A leucine on a β strand forms the greasy centre of this site. It belongs to a PilZ domain-containing protein from Methylobacteriaceae; PilZ domains are best known as bacterial sensors of the signalling molecule cyclic di-GMP. The binder is a small helical protein of 75 residues.

Target sequence: MADWREAVSRGDRPARTPSPKRFRVMQQGRIVLGPEHLLPCIVRDLSPRGASLRLPRPTALPERFDLVIAGHELRTVAVQLRWQRADFAGVTFLPRD

Starting binder sequence: SEEEALAAGLYSFGELVRLMWEIIDEMREERRRGRRRRRRRRRLRRRMRRILRQFRENEPNAYRFFKRILERFEQ

Computed backbone of the complex, before any changes:
């Protein structure tokens, strides 16, 4: 857990994938799996269409869920799971209601 | 103390949210341990209420979200 945070904060030479549509944000997140089941995650990057997430460990996610993102304000957005691999997941934002 | 720092407005929004998540996670753990931990659960709910007051005027999305969670813990 601490290792991935430290690696991100170092600002290493850009071996990064060019992705001008996405912003690397590293914001606190919570995946809502039930009224009392909020799985912590890191929102690694955001775009208008979706986000990529890192989980503390590989965890099976439902096809749709609410994602709580703590950026400038607290946002709750409905998302669709698009892919999941190990402790990473990609989601797209669903329309409100 | 945490109570004094809250009253003085010394926490940022991100810090308040982090504190709330920590309390929520601890409350989940306490529910699994059962009834013998009622005093601790009551203290955690009190802490949640203090932090929740910090969101009330300027952070309506956070207020509504965390208020809902607190209400479930009070049931």
């Amino acid at each position: 857990m601490a290792d991935w945070r430290e690696a991100v904060s170092r600002g290493d030479r850009p071996a990064r994938t060019p992705s001008p549509k996405r912003f690397r944000v590293m914001q606190q997140g919570r995946i809502v799996l039930g009224p009392e089941h909020l799985l912590p995650c890191i929102v690694r990057d955001l775009s208008p269409r979706g986000a990529s997430l890192r989980l503390p460990r590989p965890t099976a996610l439902p096809e749709r869920f609410d994602l709580v993102i703590a950026g400038h304000e607290l946002r709750t957005v409905a998302v669709q799971l698009r892919w999941q691999r190990a402790d990473f997941a990609g989601v797209t934002f669903l329309p409100r209601d | 103390s945490e109570e004094e720092a809250l009253a003085a407005g010394l926490y940022s929004f991100g810090e308040l949210v982090r504190l709330m998540w920590e309390i929520i996670d601890e409350m989940r753990e306490e529910r699994r341990r059962g009834r013998r931990r009622r005093r601790r659960r009551r203290r955690l709910r009190r802490r949640m209420r203090r932090i929740l007051r910090q969101f009330r005027e300027n952070e309506p999305n956070a207020y509504r979200f965390f208020k809902r969670i607190l209400e479930r813990f009070e049931q």

That leucine is the target's L74. In the starting design, the binder's F13, A62, F65 and F66 all pack against it, and F65 also reaches the target's V68. The binder's W21 covers the target's R30, L38 and V68. Charged and polar groups surround this patch: the binder's D25 pairs with the target's R30, its R31 pairs with the target's E36, its R28 reaches E36 and H37, and its G14 and R18 lie by Q28. The structures and the binding outcomes alike are computed, not measured. The reference is always the best design so far, and at first it is the starting design.

Does the R53E candidate, a charge reversal on the binder's helix 3, gain or lose predicted affinity compared with the reference?

Result: Neither; predicted affinity is conserved, and the reference stays as it is. R53 has no lasting contact with the target, and neither does E53. The likely reason is simply distance: even a reversed charge matters little where there is no partner nearby.

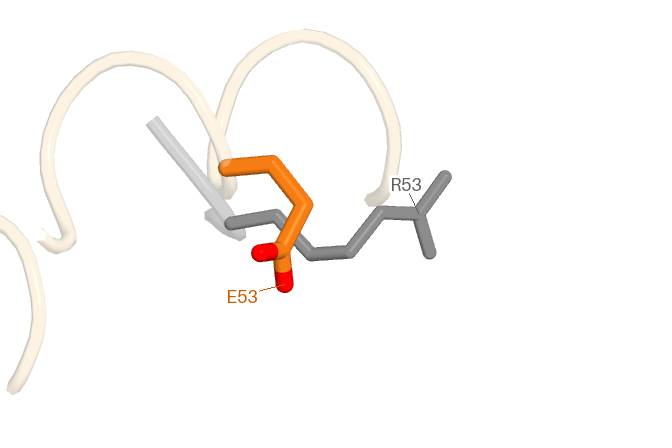
Close-up of R53E, with the old side chain in gray and the new one in orange; no target residue, which would be blue, is close enough to be drawn. These views use one predicted model apiece and draw its polar contacts as dashes; only those that persist from model to model count as bonds in the text.

Does predicted binding survive N61S, on the binder's helix 4, intact?

Result: No, it is predicted to weaken, and N61 stays. The asparagine makes only slight contact with the target's E73 and L74. With serine, the model finds no placement it can trust, so no new contacts can be read. Serine is shorter and lacks the amide group, which may leave less to hold on to at this edge.

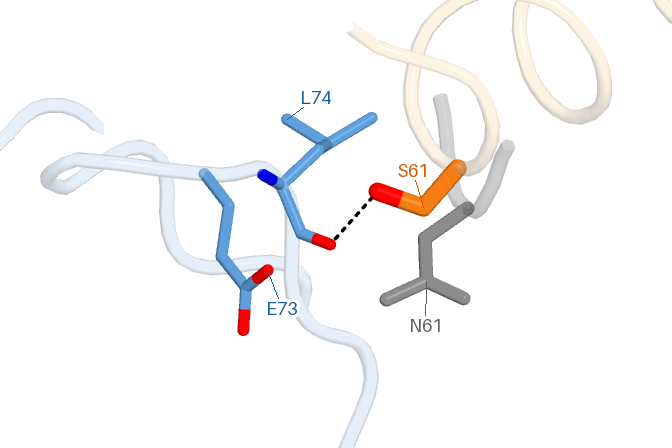
Close-up of N61S beside the target's E73 and L74.

Can R18Y, on helix 2, be regarded as beneficial for predicted engagement of the target?

Result: No, it is predicted to be detrimental, so R18 is kept. The arginine lies against the target's Q28. The tyrosine candidate has no reliable modelled position, and the contacts therefore don't explain the drop.

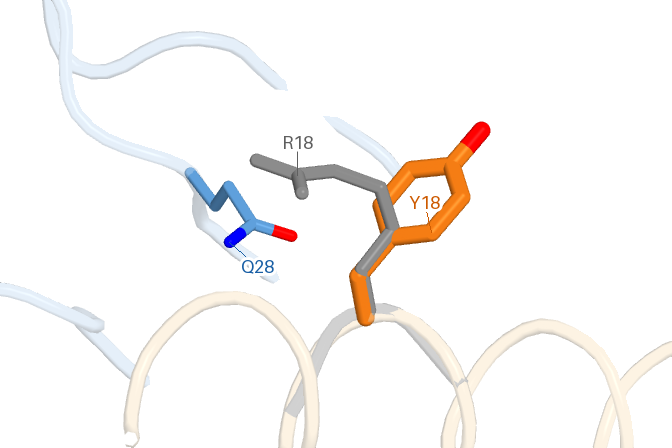
Close-up of R18Y near the target's Q28, with the variant laid onto the earlier design's pose.

Is F65Y, on helix 4, a gain-of-affinity substitution by prediction?

Result: No, it reduces predicted affinity, and F65 remains. The phenylalanine packs against the target's V68 and L74, both purely hydrophobic. The tyrosine candidate yields no dependable pose. Tyrosine keeps the ring but adds a polar hydroxyl, which is probably unwelcome against such greasy neighbours.

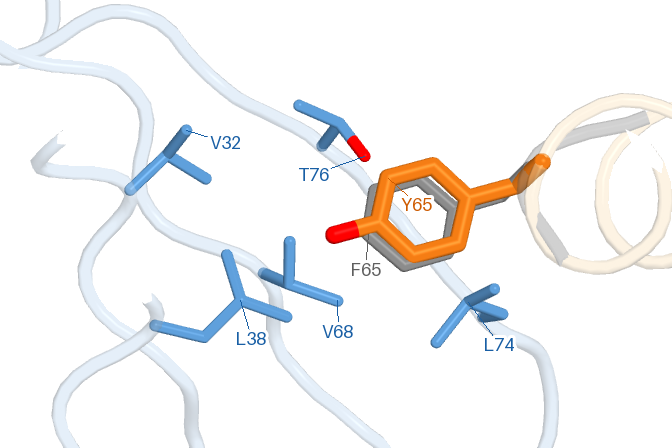
Close-up of F65Y with the target's V32, L38, V68, L74 and T76.

Hey, F13N on helix 2: good idea or bad idea for predicted binding?

Result: Bad idea; predicted binding drops, and F13 stays in the reference. The phenylalanine lies across the target's H72, E73 and L74. Asparagine leaves the model without a settled interface. The mutation swaps a large aromatic ring for a small polar group, and the loss of that ring is the likely cause.

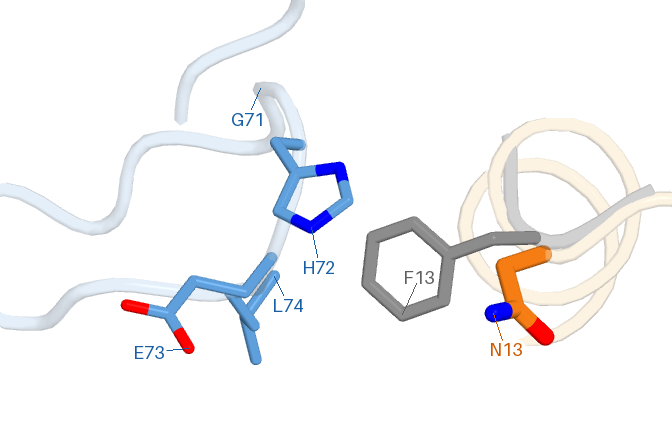
Close-up of F13N by the target's G71, H72, E73 and L74, with the variant laid onto the earlier design's pose.

Does N61K, another mutation at position 61, gain or lose predicted affinity compared with the reference?

Result: It loses predicted affinity, and the asparagine is retained. Lysine's positive charge might look like a match for the nearby E73 of the target, but the model gives no trustworthy pose in which the two meet. The contacts leave the reason open; they show only that opposite charge is not enough here.

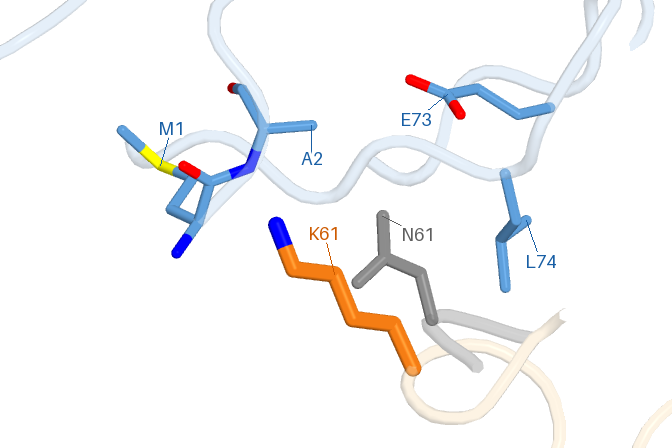
Close-up of N61K with the target's M1, A2, E73 and L74.

Does predicted binding survive G14Q, on helix 2, intact?

Result: Yes, and it is predicted to improve, so Q14 is carried forward into a new reference. G14 offers only its backbone, which hydrogen-bonds to the target's Q28. Q14 keeps that bond, and its side chain adds hydrogen bonds to Q28 and to the backbone of the target's A70 and G71. A neutral, polar amide plausibly suits this polar stretch, where glycine has no side chain to offer.

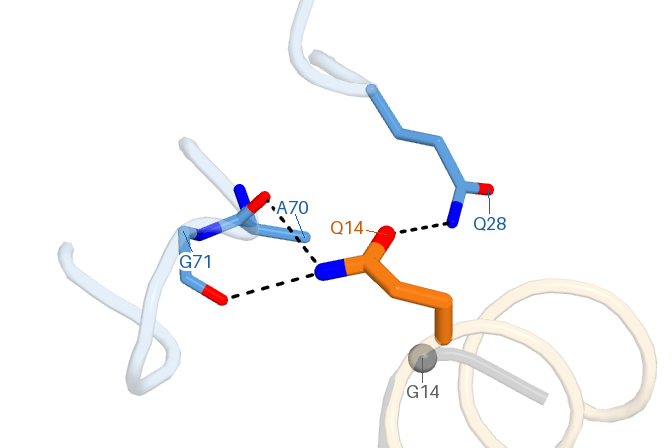
Close-up of G14Q with the target's Q28, A70 and G71.

Can F66V, on helix 4, be regarded as beneficial for predicted engagement of the target?

Result: No, it is predicted to be strongly detrimental, and F66 stays. The phenylalanine packs on the target's L74. The valine candidate has no pose the model is sure of. Valine is still hydrophobic but much smaller and without a ring, so it probably leaves L74 poorly covered.

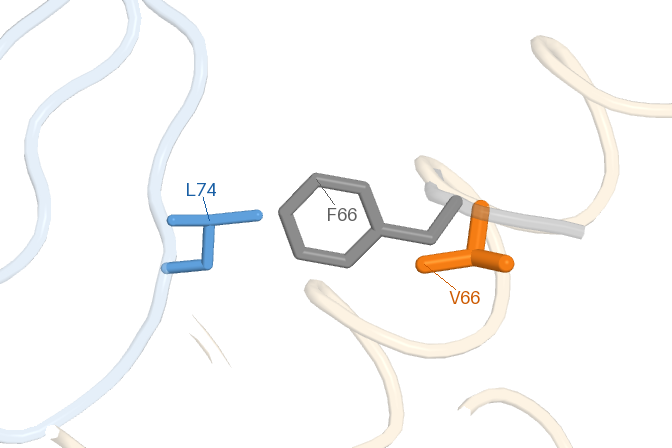
Close-up of F66V beside the target's L74.

Is R28Q, on helix 2, a gain-of-affinity substitution by prediction?

Result: No, predicted affinity is unchanged, and the reference keeps R28. The arginine's side chain hydrogen-bonds to the backbone of the target's E36 and rests on H37, but it also sits near the target's R30, a like charge. Glutamine keeps the hydrogen bond to the E36 backbone and lies against E36 instead of H37. Losing the positive charge seems to cost little, perhaps because R30 makes that charge less useful.

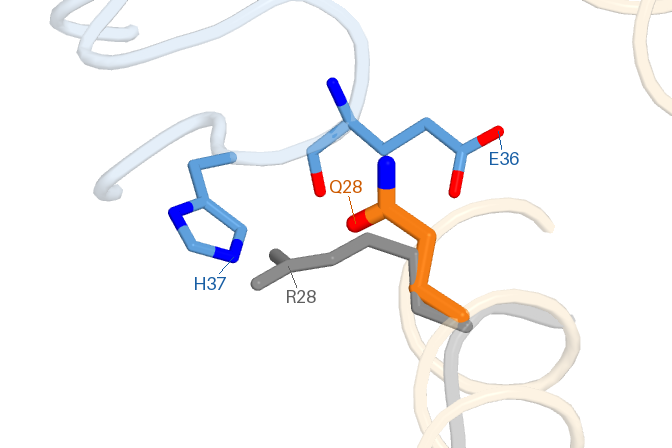
Close-up of R28Q with the target's E36 and H37, the old binder laid onto the new pose.

Hey, R28A: good idea or bad idea for predicted binding?

Result: Neither, really. Predicted binding holds steady, and R28 is again kept. Alanine gives up the side chain's hydrogen bond and leaves only a light touch on the target's E36. Since a neutral stub does as well as the arginine, the contacts at this position appear to be dispensable in this reference.

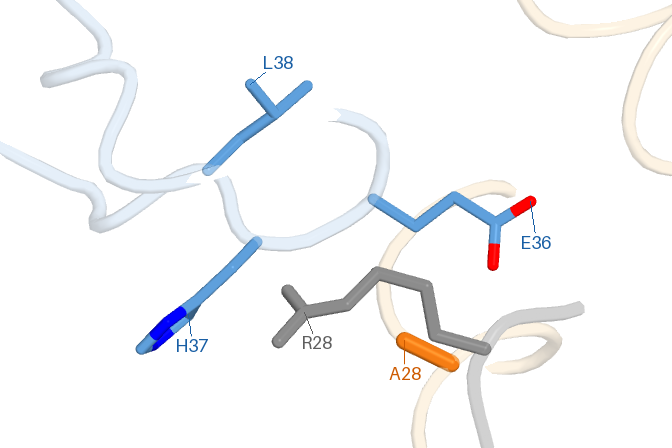
Close-up of R28A with the target's E36, H37 and L38.

Does I69T, on helix 4, gain or lose predicted affinity compared with the reference?

Result: Neither; predicted affinity is conserved, and I69 stays. The isoleucine has only a marginal contact with the target's L38, and the threonine has no steady one. So slight a contact probably contributes little, which would let a more polar residue pass without penalty.

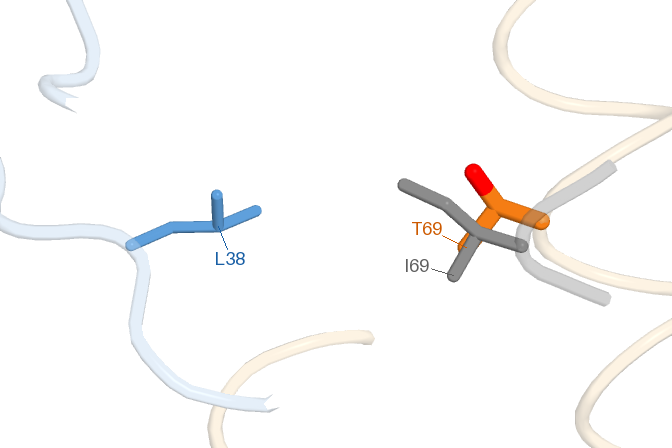
Close-up of I69T near the target's L38.

Does predicted binding survive Q14E, made at the glutamine now in the reference, intact?

Result: No, it is predicted to weaken, and Q14 stays. The backbone hydrogen bond to the target's Q28 persists, but the side chain's bonds to Q28 and to the backbone of A70 and G71 disappear. Glutamate is nearly the same size as glutamine, so its negative charge in place of a neutral amide is the likely problem.

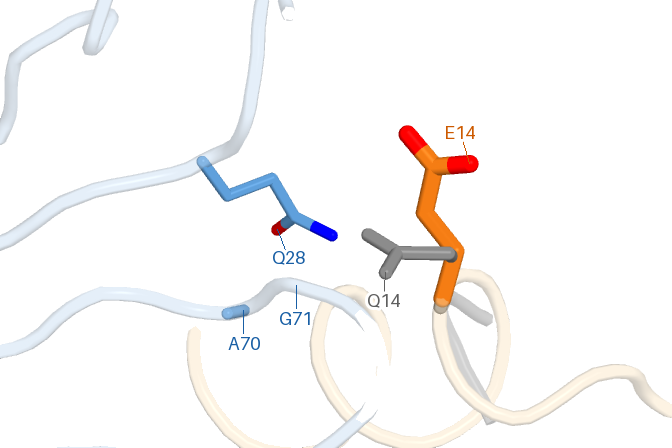
Close-up of Q14E with the target's Q28, A70 and G71.

Can R18Y, now made on the reference that carries Q14, be regarded as beneficial for predicted engagement of the target?

Result: No, it is predicted to be inconsequential, and R18 remains. In this reference the arginine just grazes the target's Q28, while the tyrosine candidate has a backbone hydrogen bond to the same residue. The same mutation was predicted to be harmful in the starting design, so its effect depends on its surroundings. The contacts don't show why.

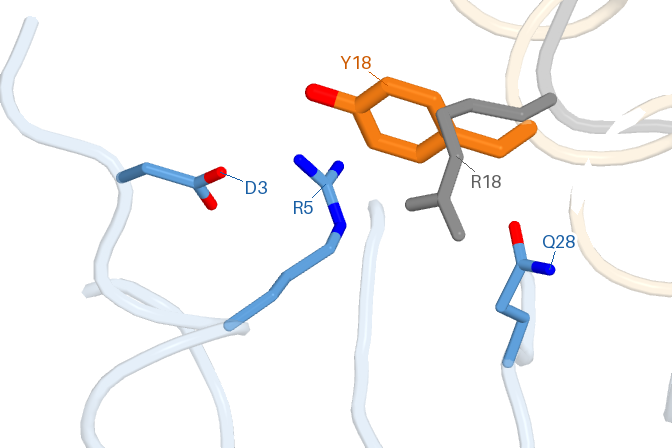
Close-up of R18Y with the target's D3, R5 and Q28.

Is N61H a gain-of-affinity substitution by prediction?

Result: No, it reduces predicted affinity, and N61 is kept. In the current reference the asparagine hydrogen-bonds to the target's E73. Histidine loses that bond and retains only a faint contact with L74. Its bulkier ring probably fits this spot less well than the compact amide.

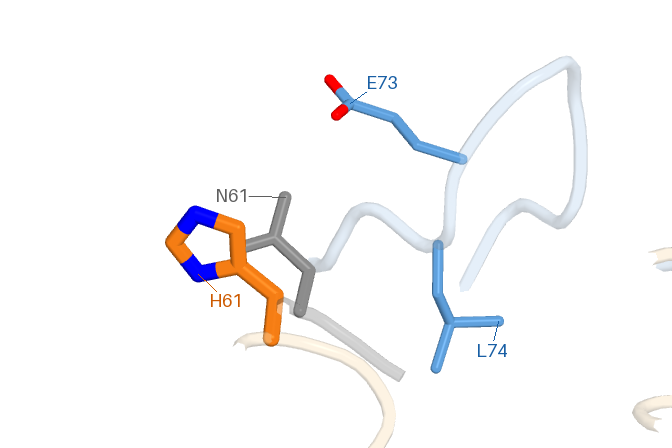
Close-up of N61H with the target's E73 and L74.

Hey, N61D: good idea or bad idea for predicted binding?

Result: Bad idea; predicted binding drops sharply, and the asparagine stays. Aspartate is almost the same size as asparagine but negatively charged, and the residue it would face is the target's E73, also negative. The model finds no reliable pose. Repulsion is a reasonable inference, though lysine's failure here shows that charge is not the whole story.

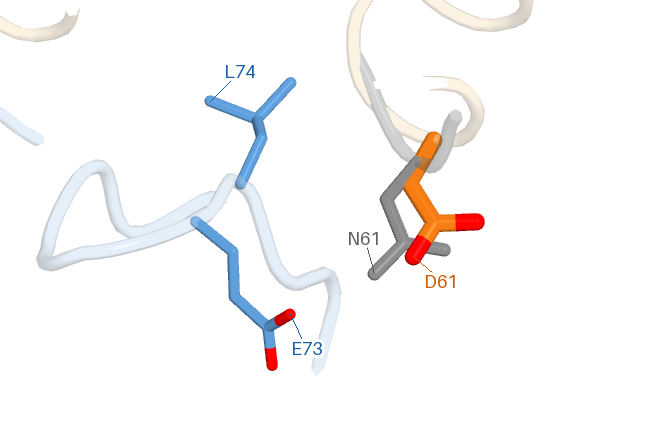
Close-up of N61D with the target's E73 and L74.

Does F13M gain or lose predicted affinity compared with the reference?

Result: It loses a great deal of predicted affinity, and F13 stays. The phenylalanine packs on the target's H72, E73 and L74; with methionine no confident arrangement emerges. Methionine is hydrophobic and fairly large, so greasiness alone does not seem to suffice. As with asparagine, what goes missing is the aromatic ring.

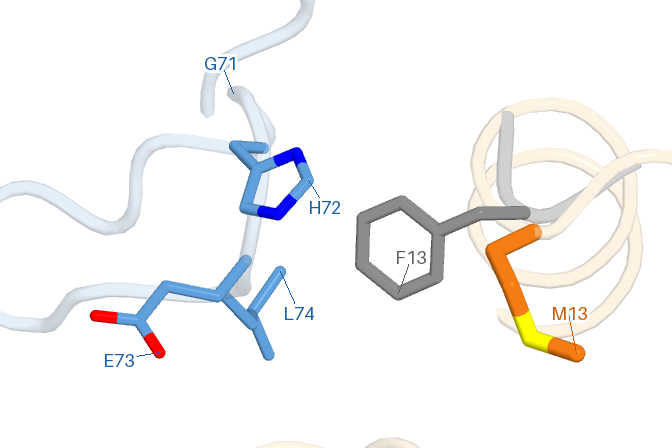
Close-up of F13M by the target's G71, H72, E73 and L74, with the variant laid onto the earlier design's pose.

Does predicted binding survive R31K, on helix 2, intact?

Result: Yes, intact, with no predicted gain, so the reference keeps R31. The arginine forms a salt bridge with the target's E36, and so does the lysine. Retaining the positive charge is probably what matters.

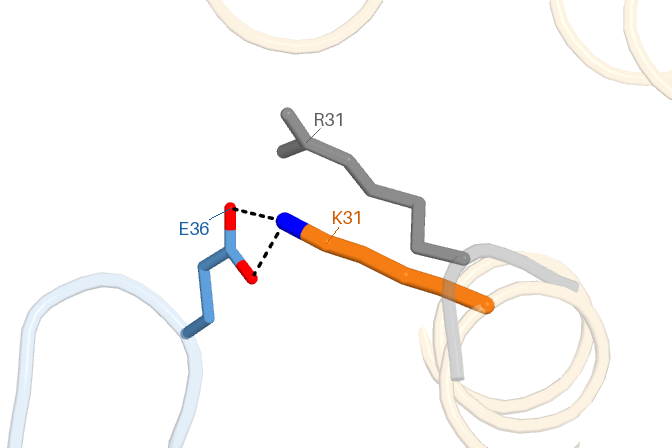
Close-up of R31K with the target's E36.

Can W21F, on helix 2, be regarded as beneficial for predicted engagement of the target?

Result: Yes, it is predicted to be highly beneficial, and F21 joins Q14 in the reference. Residue 21 itself covers the target's R30 and L38 both before and after. The changes appear around it: the binder's I24 and F65 now pack on L38, and its R28 hydrogen-bonds to H37. The smaller ring may let the helices settle closer to L38, though that is an inference.

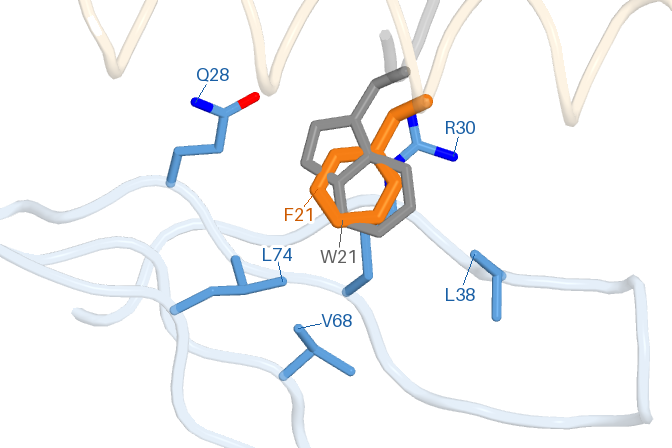
Close-up of W21F with the target's Q28, R30, L38, V68 and L74.

The best design overall is therefore the starting binder with two mutations, G14Q and W21F, and its predicted affinity is far better than at the start.

Final binder sequence: SEEEALAAGLYSFQELVRLMFEIIDEMREERRRGRRRRRRRRRLRRRMRRILRQFRENEPNAYRFFKRILERFEQ

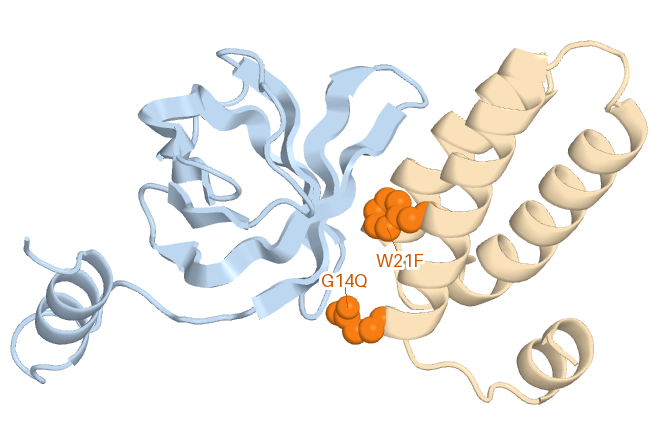
The whole final complex, with the target in pale blue, the binder in pale orange and the side chains that differ from the start as orange spheres.

What does this target want from a binder? First, the predictions favor aromatic side chains around L74. Phenylalanine at 13 outdoes both a polar and a flexible hydrophobic replacement, phenylalanine at 66 outdoes the smaller valine, and at 65 the plain ring is favored over one bearing a hydroxyl. Over R30 and L38, phenylalanine at 21 is favored over the larger tryptophan, so bigger is not always better.

At the polar edge, the predictions favor a neutral amide. Glutamine at 14 can reach Q28 and the backbone of A70 and G71, while glycine cannot and glutamate does not. Asparagine at 61, beside E73, is favored over serine, lysine, histidine and aspartate, so this is a position to leave alone.

Near E36, a positive charge at 31 is worth keeping, and arginine or lysine serves equally well in the predictions. D25, paired with R30, looks sensible but was never varied. Position 28 tolerates glutamine and alanine, but both were tried before W21F gave R28 its bond to H37, so that freedom may not carry over. Position 18 gives mixed signals, while 53 and 69 tolerate the single change tried at each.

What to avoid, then, is shrinking or adding polarity to the aromatic residues that cover L74, and placing a negative charge at 14 or 61.